Designing a minibinder against a CDC27 family protein from Aquimarina

Target sequence: MVQNEITHVINPTKKITDLQKQLDFADTFQNRINLANALFEIKDYHNALGAYENVLDADRNGDAGVIKKIIESYSQINNSEKVIFYAEKIKENSDFRGSRSQFLYGLALEEQGESDRAEGQLRGIDQRYSHYRERFVLAEFLVKKGKVEEAKEILHSIQNEAQHMSKPNKNLYKSVVQDVNTLASSL

Starting binder sequence: MDSIEDLREFLKGLEKAMEDLKDQYRRKKASLPGGSSSAREARAEFQFRYKAIRENYEEVRARLRARQ

Computed backbone of the complex, before any changes:
């Protein structure tokens, strides 16, 4: 156990090979998931998708955790149609609002020309003192739609919320706060 | 820079945000199968967001104490 974990951290290709052998030996739900997750971790999204979709075909109807990985993977390879298809399967779940999957769904809808629906989904990520990147992306989207005053309100809100950050949070959010300040200044 | 009044209002905003995250997490947890990947993801997301806001809360609280 411990030796394999150390080896897999140092050599991720070895981990994939070992997990493929385990799946070849016994085709179980867990062995499919372990391989798919390992491929996802190394950002091999095309192969991860094949493995994740095989999990769903094996009567694991609608596992939301798997679907969220599929949504992320399709977003990374710029397949907006598939992002939408899988997000539709979980959008009514109680944990969808404010989620990464909702954010990616909104972006995919915009890519497909569904701008009003995209706006509706992007506005779902509205937690104060949180989600600054997502709220910034909403502000950018609103500028493109000509809703500049609403975008300014969002940017101003983020600026106000960022006034008293701890040092770790200043580092964590430095890039998005800079982007907020730049966009606000340009408007 | 900011007044004592401004810091108190900022602290109230952070406190409200933390309570809202707790309430959201409780509702999500109650509707998710125990031990599920969705339940684990909800917990990890809550822990990340709550910790970040709490660190800012403690920063503002320290600044308020220094003014008093």
């Amino acid at each position: 156990m411990v030796q394999n974990e150390i080896t897999h951290v140092i050599n991720p290709t070895k981990k994939i090979t070992d997990l493929q052998k385990q799946l070849d030996f016994a085709d179980t739900f867990q062995n499919r998931i372990n391989l798919a997750n390992a491929l996802f971790e190394i950002k091999d999204y095309h192969n991860a998708l094949g493995a994740y979709e095989n999990v769903l075909d094996a009567d694991r109807n609608g596992d939301a955790g798997v679907i969220k990985k599929i949504i992320e993977s399709y977003s990374q390879i710029n397949n907006s149609e598939k992002v939408i298809f899988y997000a539709e399967k979980i959008k009514e779940n109680s944990d969808f609002r404010g989620s990464r999957s909702q954010f990616l769904y909104g972006l995919a809808l915009e890519e497909q020309g569904e701008s009003d629906r995209a706006e509706g989904q992007l506005r779902g990520i509205d937690q104060r003192y949180s989600h600054y990147r997502e709220r910034f992306v909403l502000a950018e989207f609103l500028v493109k739609k000509g809703k500049v005053e609403e975008a300014k309100e969002i940017l101003h809100s983020i600026q106000n919320e960022a006034q008293h950050m701890s040092k770790p949070n200043k580092n964590l959010y430095k890039s998005v706060v800079q982007d907020v300040n730049t966009l606000a200044s340009s408007l | 820079m900011d007044s004592i009044e401004d810091l108190r209002e900022f602290l109230k905003g952070l406190e409200k945000a933390m309570e809202d995250l707790k309430d959201q997490y409780r509702r999500k947890k109650a509707s998710l199968p125990g031990g599920s990947s969705s339940a684990r993801e909800a917990r990890a997301e809550f822990q990340f967001r709550y910790k970040a806001i709490r660190e800012n809360y403690e920063e503002v609280r320290a600044r308020l104490r220094a003014r008093q």

Every structure and outcome described here is a computed prediction, and none comes from a binding measurement.

Trial 1. The binder swaps are A17I+S31A+E41Y. A17 rests against target Y129, S31 hydrogen-bonds to target S94, and E41 grazes target K68 and K69. The predicted interaction loses a great deal of strength against the starting design. The variant cannot be placed reliably, so its contacts are unknown. Crowding at Y129 and the loss of polar groups are both plausible causes.

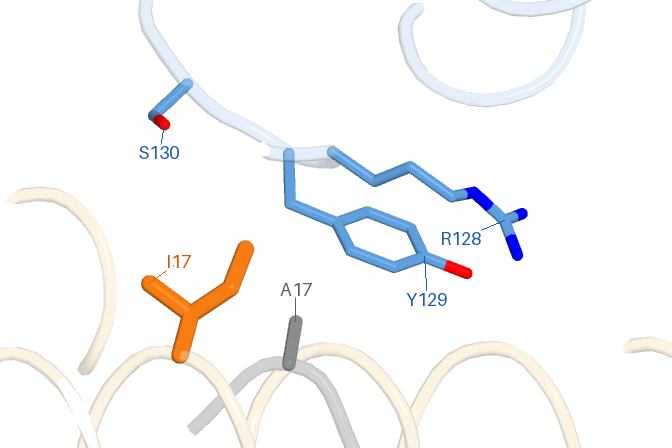
Binder swap A17I beside target R128, Y129 and S130, with the old side chain gray, the new one orange and target residues blue. Dashes in these pictures mark polar contacts in a single prediction; the discussion ignores those that don't recur across predictions.

Trial 2. In A52Y+I53V, the backbone of A52 hydrogen-bonds to target N169, and I53 leans on target Y129. The variant is predicted to bind far less tightly than the starting design. Y52 gains contacts, including a hydrogen bond to target Y132, but V53 hardly reaches Y129 and binder N56 stops packing against N169. The bulky ring may displace its neighbors.

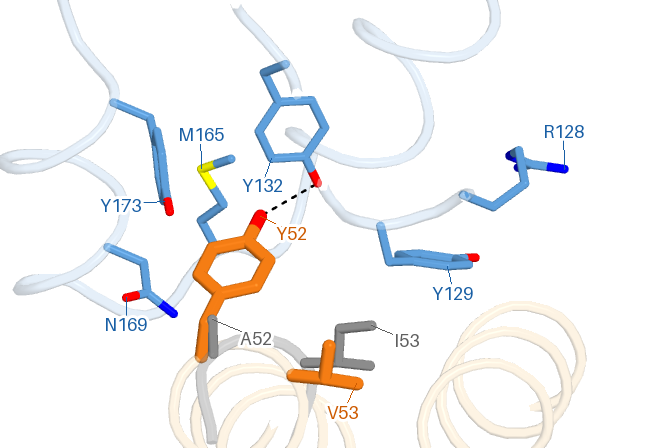
A52Y+I53V among target Y129, Y132, M165, N169 and Y173.

Trial 3. D2E+I53L+E59Q changes residues that hydrogen-bond to target H164, lean on target Y129 and touch target S166, respectively. The change reduces predicted affinity. E2 and L53 keep their partners, and Q59 bonds to the target backbone at H164 and M165. However, binder N56 loses its packing with target N169, and binder K28 nears the like-charged target K68, which may outweigh the gains.

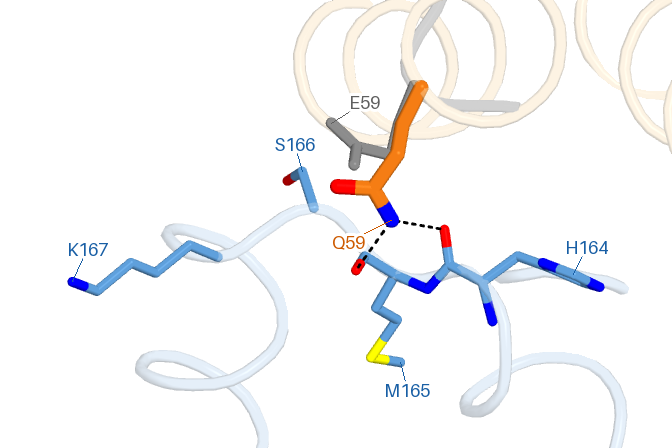
E59Q beside target H164, M165, S166 and K167.

Trial 4. L7G+F48Y replaces L7, which lies against target H164, and F48, which lies against target L172. The predicted effect on binding is strongly negative. G7 has no lasting contact, Y48 only skims target L172 and Y173, and binder N56 again loses packing with target N169. Reduced nonpolar contact is a likely cost, and glycine may also loosen the first helix.

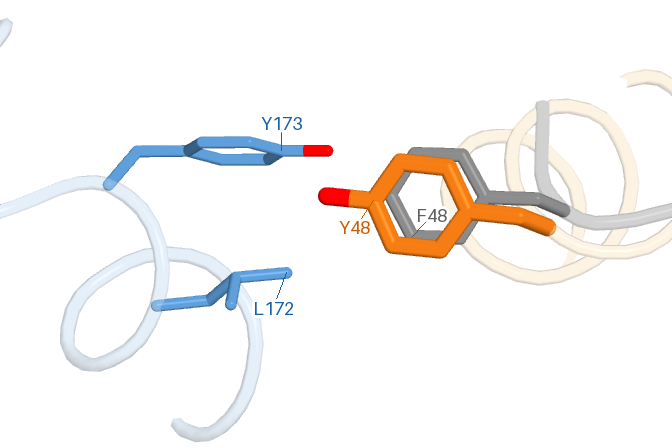
F48Y near target L172 and Y173.

Trial 5. In D2W+Q24L+N56V, D2 hydrogen-bonds to target H164 and Q24 brushes target Q127. N56 nestles against target M165 and N169, bonding to N169 and the S166 backbone. The modelled interaction weakens greatly, and no dependable bound arrangement emerges. Valine's side chain cannot make those hydrogen bonds, which is one possible cause among three swaps.

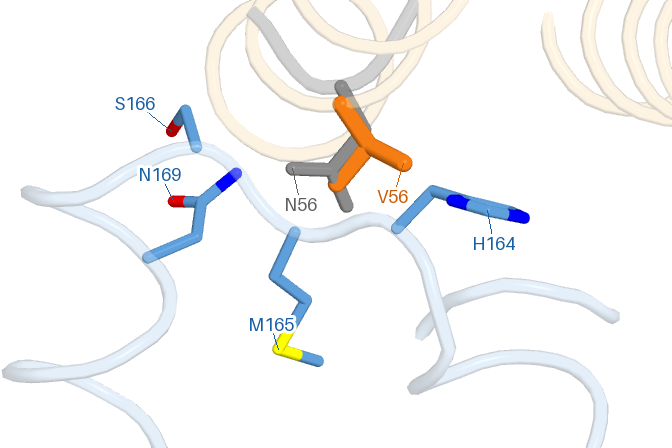
N56V, overlaid on the earlier design's pose, with target H164, M165, S166 and N169.

Trial 6. F48W+A52S+N56E alters the binder's contacts with target L172 (F48), N169 (A52) and the M165, S166 and N169 cluster (N56). The variant is expected to bind much less tightly. E56 still bonds to S166 and N169, but W48 and S52 lose touch, and binder I53 and V60 slip off target Y129 and H164. The larger side chains may push the second helix away.

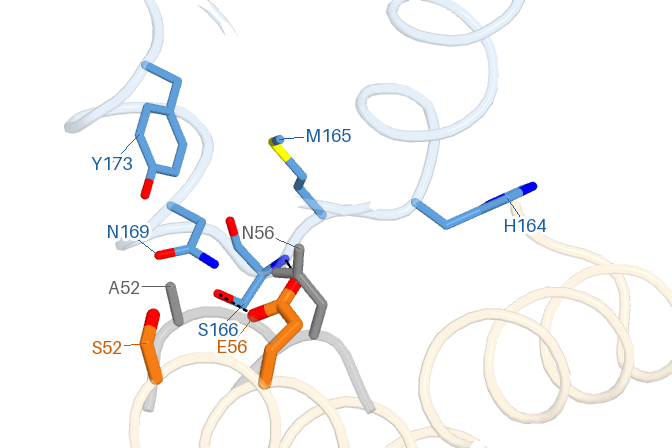
N56E+A52S near target H164, M165, S166, N169 and Y173.

Trial 7. In E55L+N56D, E55 skims target S166, P168 and N169, while N56 bonds to N169 and the S166 backbone. The pair enhances predicted affinity and becomes the working design. L55 settles against P168, and D56 keeps the old contacts while adding a bond to the S166 side chain. Aspartate, similar in size to asparagine but a stronger hydrogen-bond acceptor, probably suits this site, though either swap could be responsible.

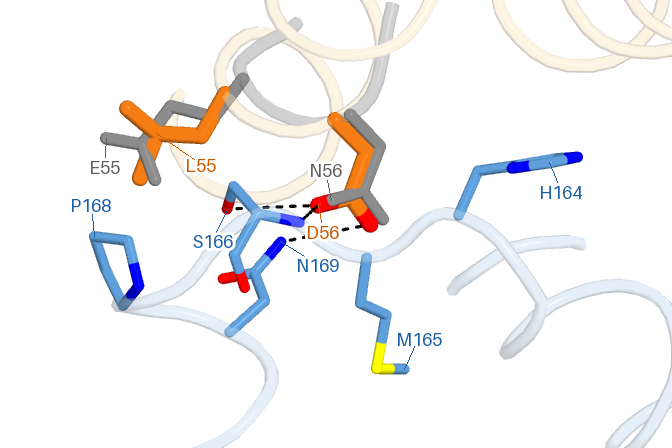
N56D+E55L beside target M165, S166, P168 and N169.

Trial 8. F10P+Q24G removes a ring touching target Y129, E161 and H164, and an amide now bonded to target Q127. The computed effect on binding is neutral, so the working design stays. P10 touches only H164, G24 has no stable partner, and several other contacts fade. The contacts do not explain this tolerance, especially for two residues that usually destabilize helices.

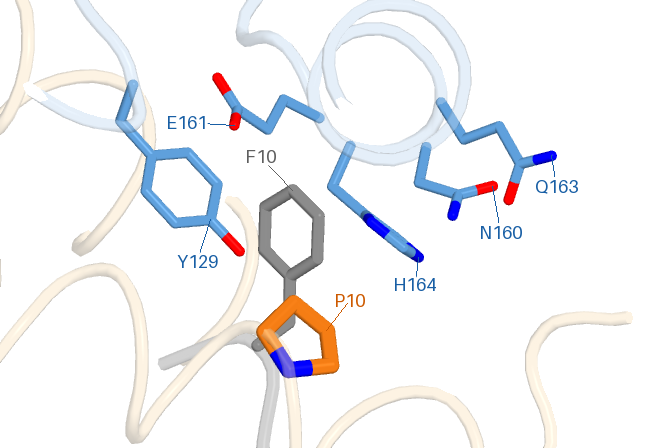
F10P near target Y129, E161 and H164.

Trial 9. In F10V+L14M+S38A, F10 touches target Y129, E161 and H164, L14 touches Y129, and S38 grazes the target around G65 and D95. The predicted interaction gains strength, and this variant becomes the working design. V10 retains Y129 and H164, and M14 retains Y129. Binder R27 gains a bond to the target's S94 backbone, and binder S31 switches from S94 to D95, while L7 and L55 lose their packing. The binder may be reseating slightly, with no single swap identifiable as the cause.

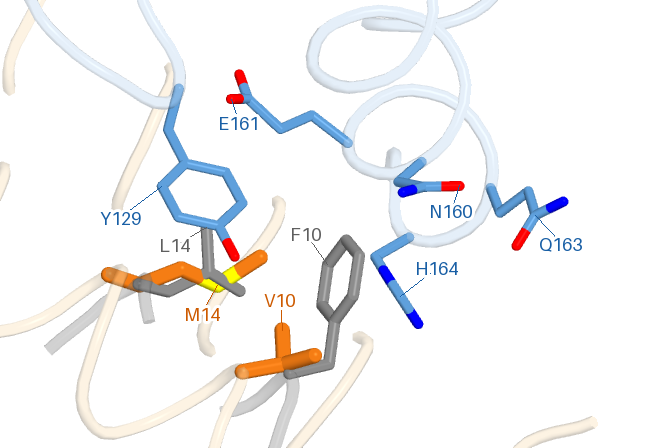
F10V+L14M near target Y129, E161 and H164.

Trial 10. For M14V+Q24H+L55D, M14 rests on target Y129, Q24 bonds to target Q127, and L55 now only brushes the target around P168. The variant is predicted to bind about as tightly as the working design, which stays. V14 keeps Y129, H24 bonds to the target's R97 backbone, and D55 remains marginal. Despite some lost packing elsewhere, these positions appear accommodating.

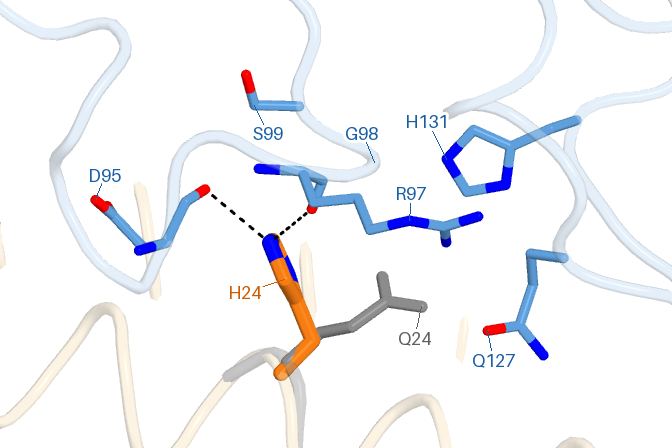
Q24H near target R97, G98 and Q127.

Trial 11. In V10F+D56N+E59D, V10 contacts target Y129 and H164, D56 bonds to target S166 and N169, and E59 touches S166. Predicted affinity falls sharply. Most of these contacts persist, but N56 does not pack against N169, and binder R27 and R49 lose bonds to target S94 and S130. Two swaps undo parts of earlier gains, which is consistent with V10 or D56 mattering, although E59D could also contribute.

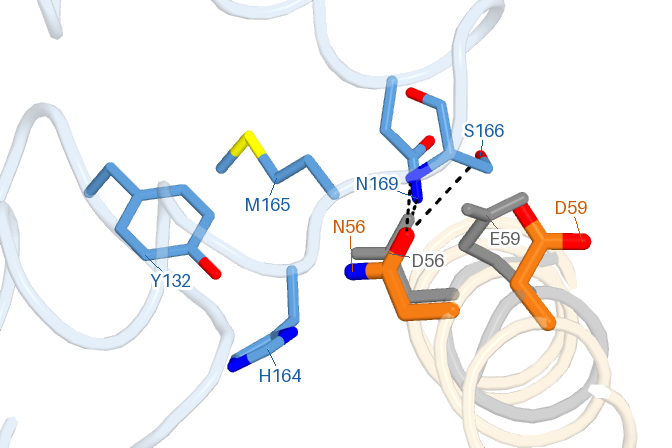
D56N+E59D beside target H164, M165, S166 and N169.

Trial 12. M14F+A52N+R63E changes M14, against target Y129, and A52, whose backbone bonds to target N169. R63 bonds to the target's Q163 backbone and sits near the like-charged K170. The predicted effect is negative. F14 and N52 keep their contacts, but E63 has no steady partner and binder L21 leaves target Q127. Losing arginine's hydrogen bond may contribute, and reversing the charge brings no salt bridge with K170.

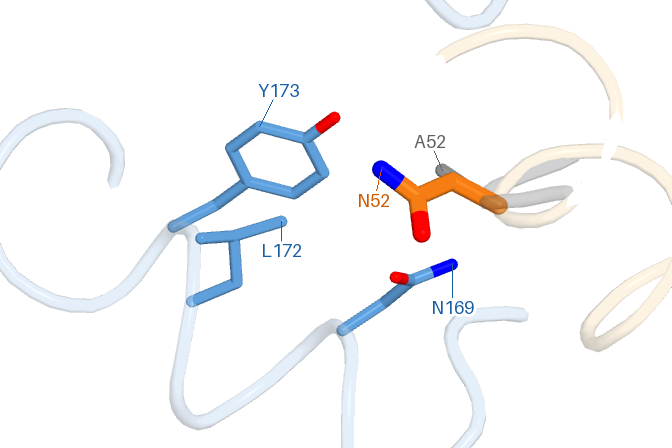
A52N beside target N169, L172 and Y173.

Trial 13. In S37V+D56I, binder S37 hydrogen-bonds to target N37, and D56 to target S166 and N169. The modelled interaction is far weaker than that of the working design, with no trustworthy placement. Neither new side chain can hydrogen-bond, and the resemblance to trial 5 casts suspicion on position 56.

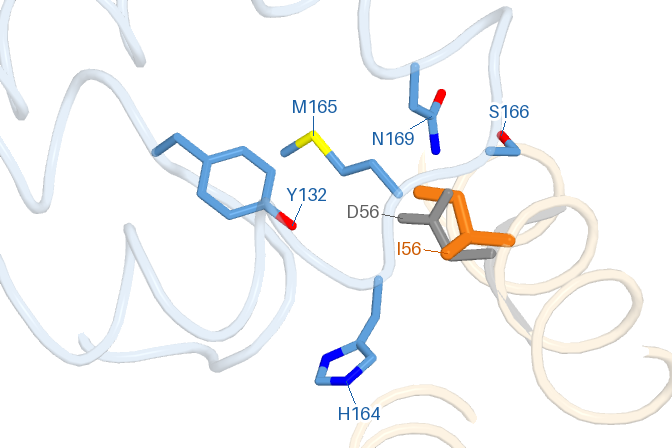
D56I, overlaid on the earlier design's pose, with target Y132, M165, S166 and N169.

Trial 14. K28N+R49Q replaces K28, which grazes target K68 and D95, and R49, which bonds to target S130 and lies against H131. The variant is expected to bind about as tightly, and is not kept. N28 bonds to K68 and contacts D95, while Q49 only skims H131 and binder S31 loses its D95 bond. Gains and losses may cancel.

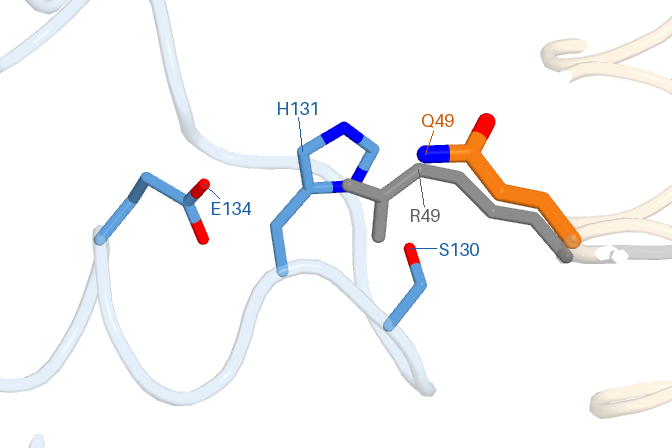
R49Q near target S130, H131 and E134.

Trial 15. In L55M+E59Y, L55 brushes the target around P168 and E59 touches target S166. The change is neutral for predicted affinity, leaving the working design in place. M55 rests on P168 and Y59 spreads over target H164, M165 and S166, but binder R63 loses its bond to target Q163. That loss may offset the added packing.

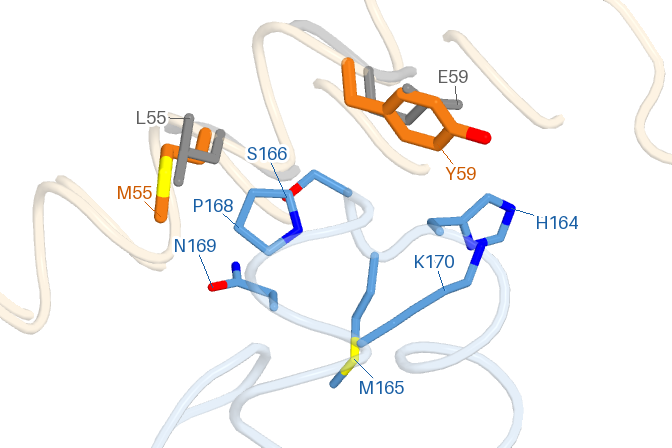
E59Y+L55M along target H164, M165, S166 and P168.

Trial 16. D20Y+D56L changes D20, which just reaches target Q127, and D56, bonded to target S166 and N169. The computed effect on binding is strongly negative, and the complex cannot be modelled with confidence. Y20 may contribute, but as with valine and isoleucine, a nonpolar residue at 56 probably leaves the target's polar groups without a partner.

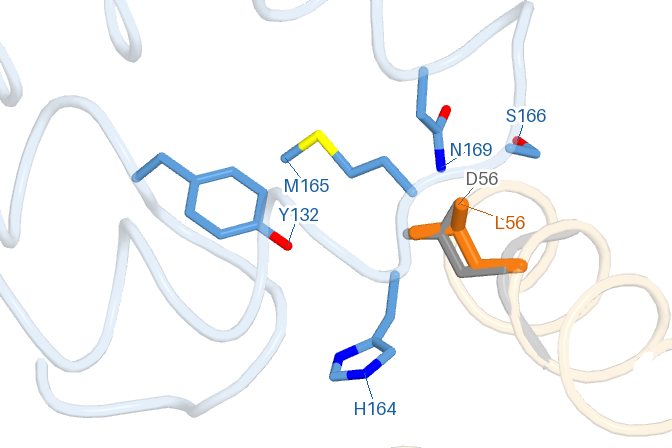
D56L, overlaid on the earlier design's pose, with target Y132, M165, S166 and N169.

Trial 17. In M14Q+S31N+L32K, M14 rests on target Y129, S31 bonds to target D95, and L32 grazes target G65. The predicted interaction keeps its strength, and the working design stays. Q14 still contacts Y129, N31 bonds to both target S94 and D95, and K32 makes no lasting contact. The substitutes seem to fill much the same roles.

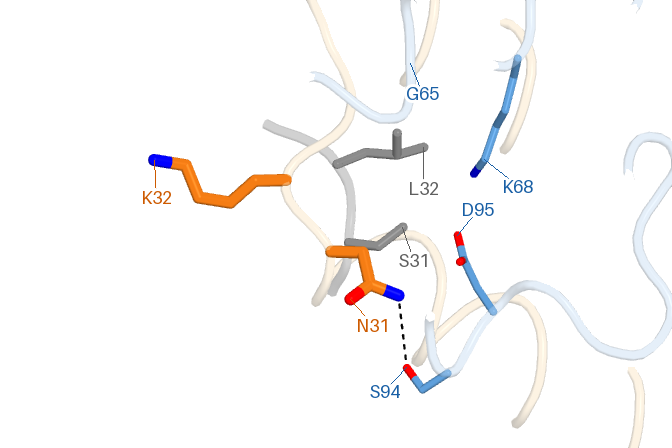
S31N+L32K near target G65, K68, S94 and D95.

The best design overall comes from trial 9 and carries F10V+L14M+S38A+E55L+N56D. It is predicted to bind far better than the starting design, with a confidently modelled interface.

Final binder sequence: MDSIEDLREVLKGMEKAMEDLKDQYRRKKASLPGGSSAAREARAEFQFRYKAIRLDYEEVRARLRARQ

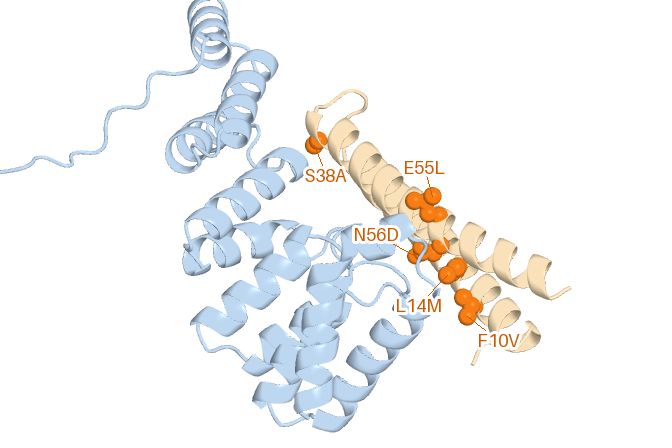
The final complex, with the target pale blue, the binder pale orange and side chains that differ from the start as orange spheres.

Above all, the predictions favor a short polar side chain at binder position 56, ideally aspartate, bonding to target S166 and N169 beside M165. Every variant with a nonpolar residue or the longer glutamate there fares much worse, though each carries other swaps too. Nearby, the predictions favor keeping A52 small, F48 against target L172 and I53 against target Y129.

Binder V10, M14 and A17 also cover Y129, while D2, V10 and V60 meet target H164. Modestly sized side chains suit this patch, although position 14 also accepts valine or glutamine. Polar binder residues complete the interface: R27 and S31 at target S94 and D95, S37 at target N37, E41 at target K69 and R63 at target Q163. Positions 24 and 55 appear tolerant. The predictions argue against adding bulk at 48 or 52, and against valuing an extra contact that disturbs the fit around position 56.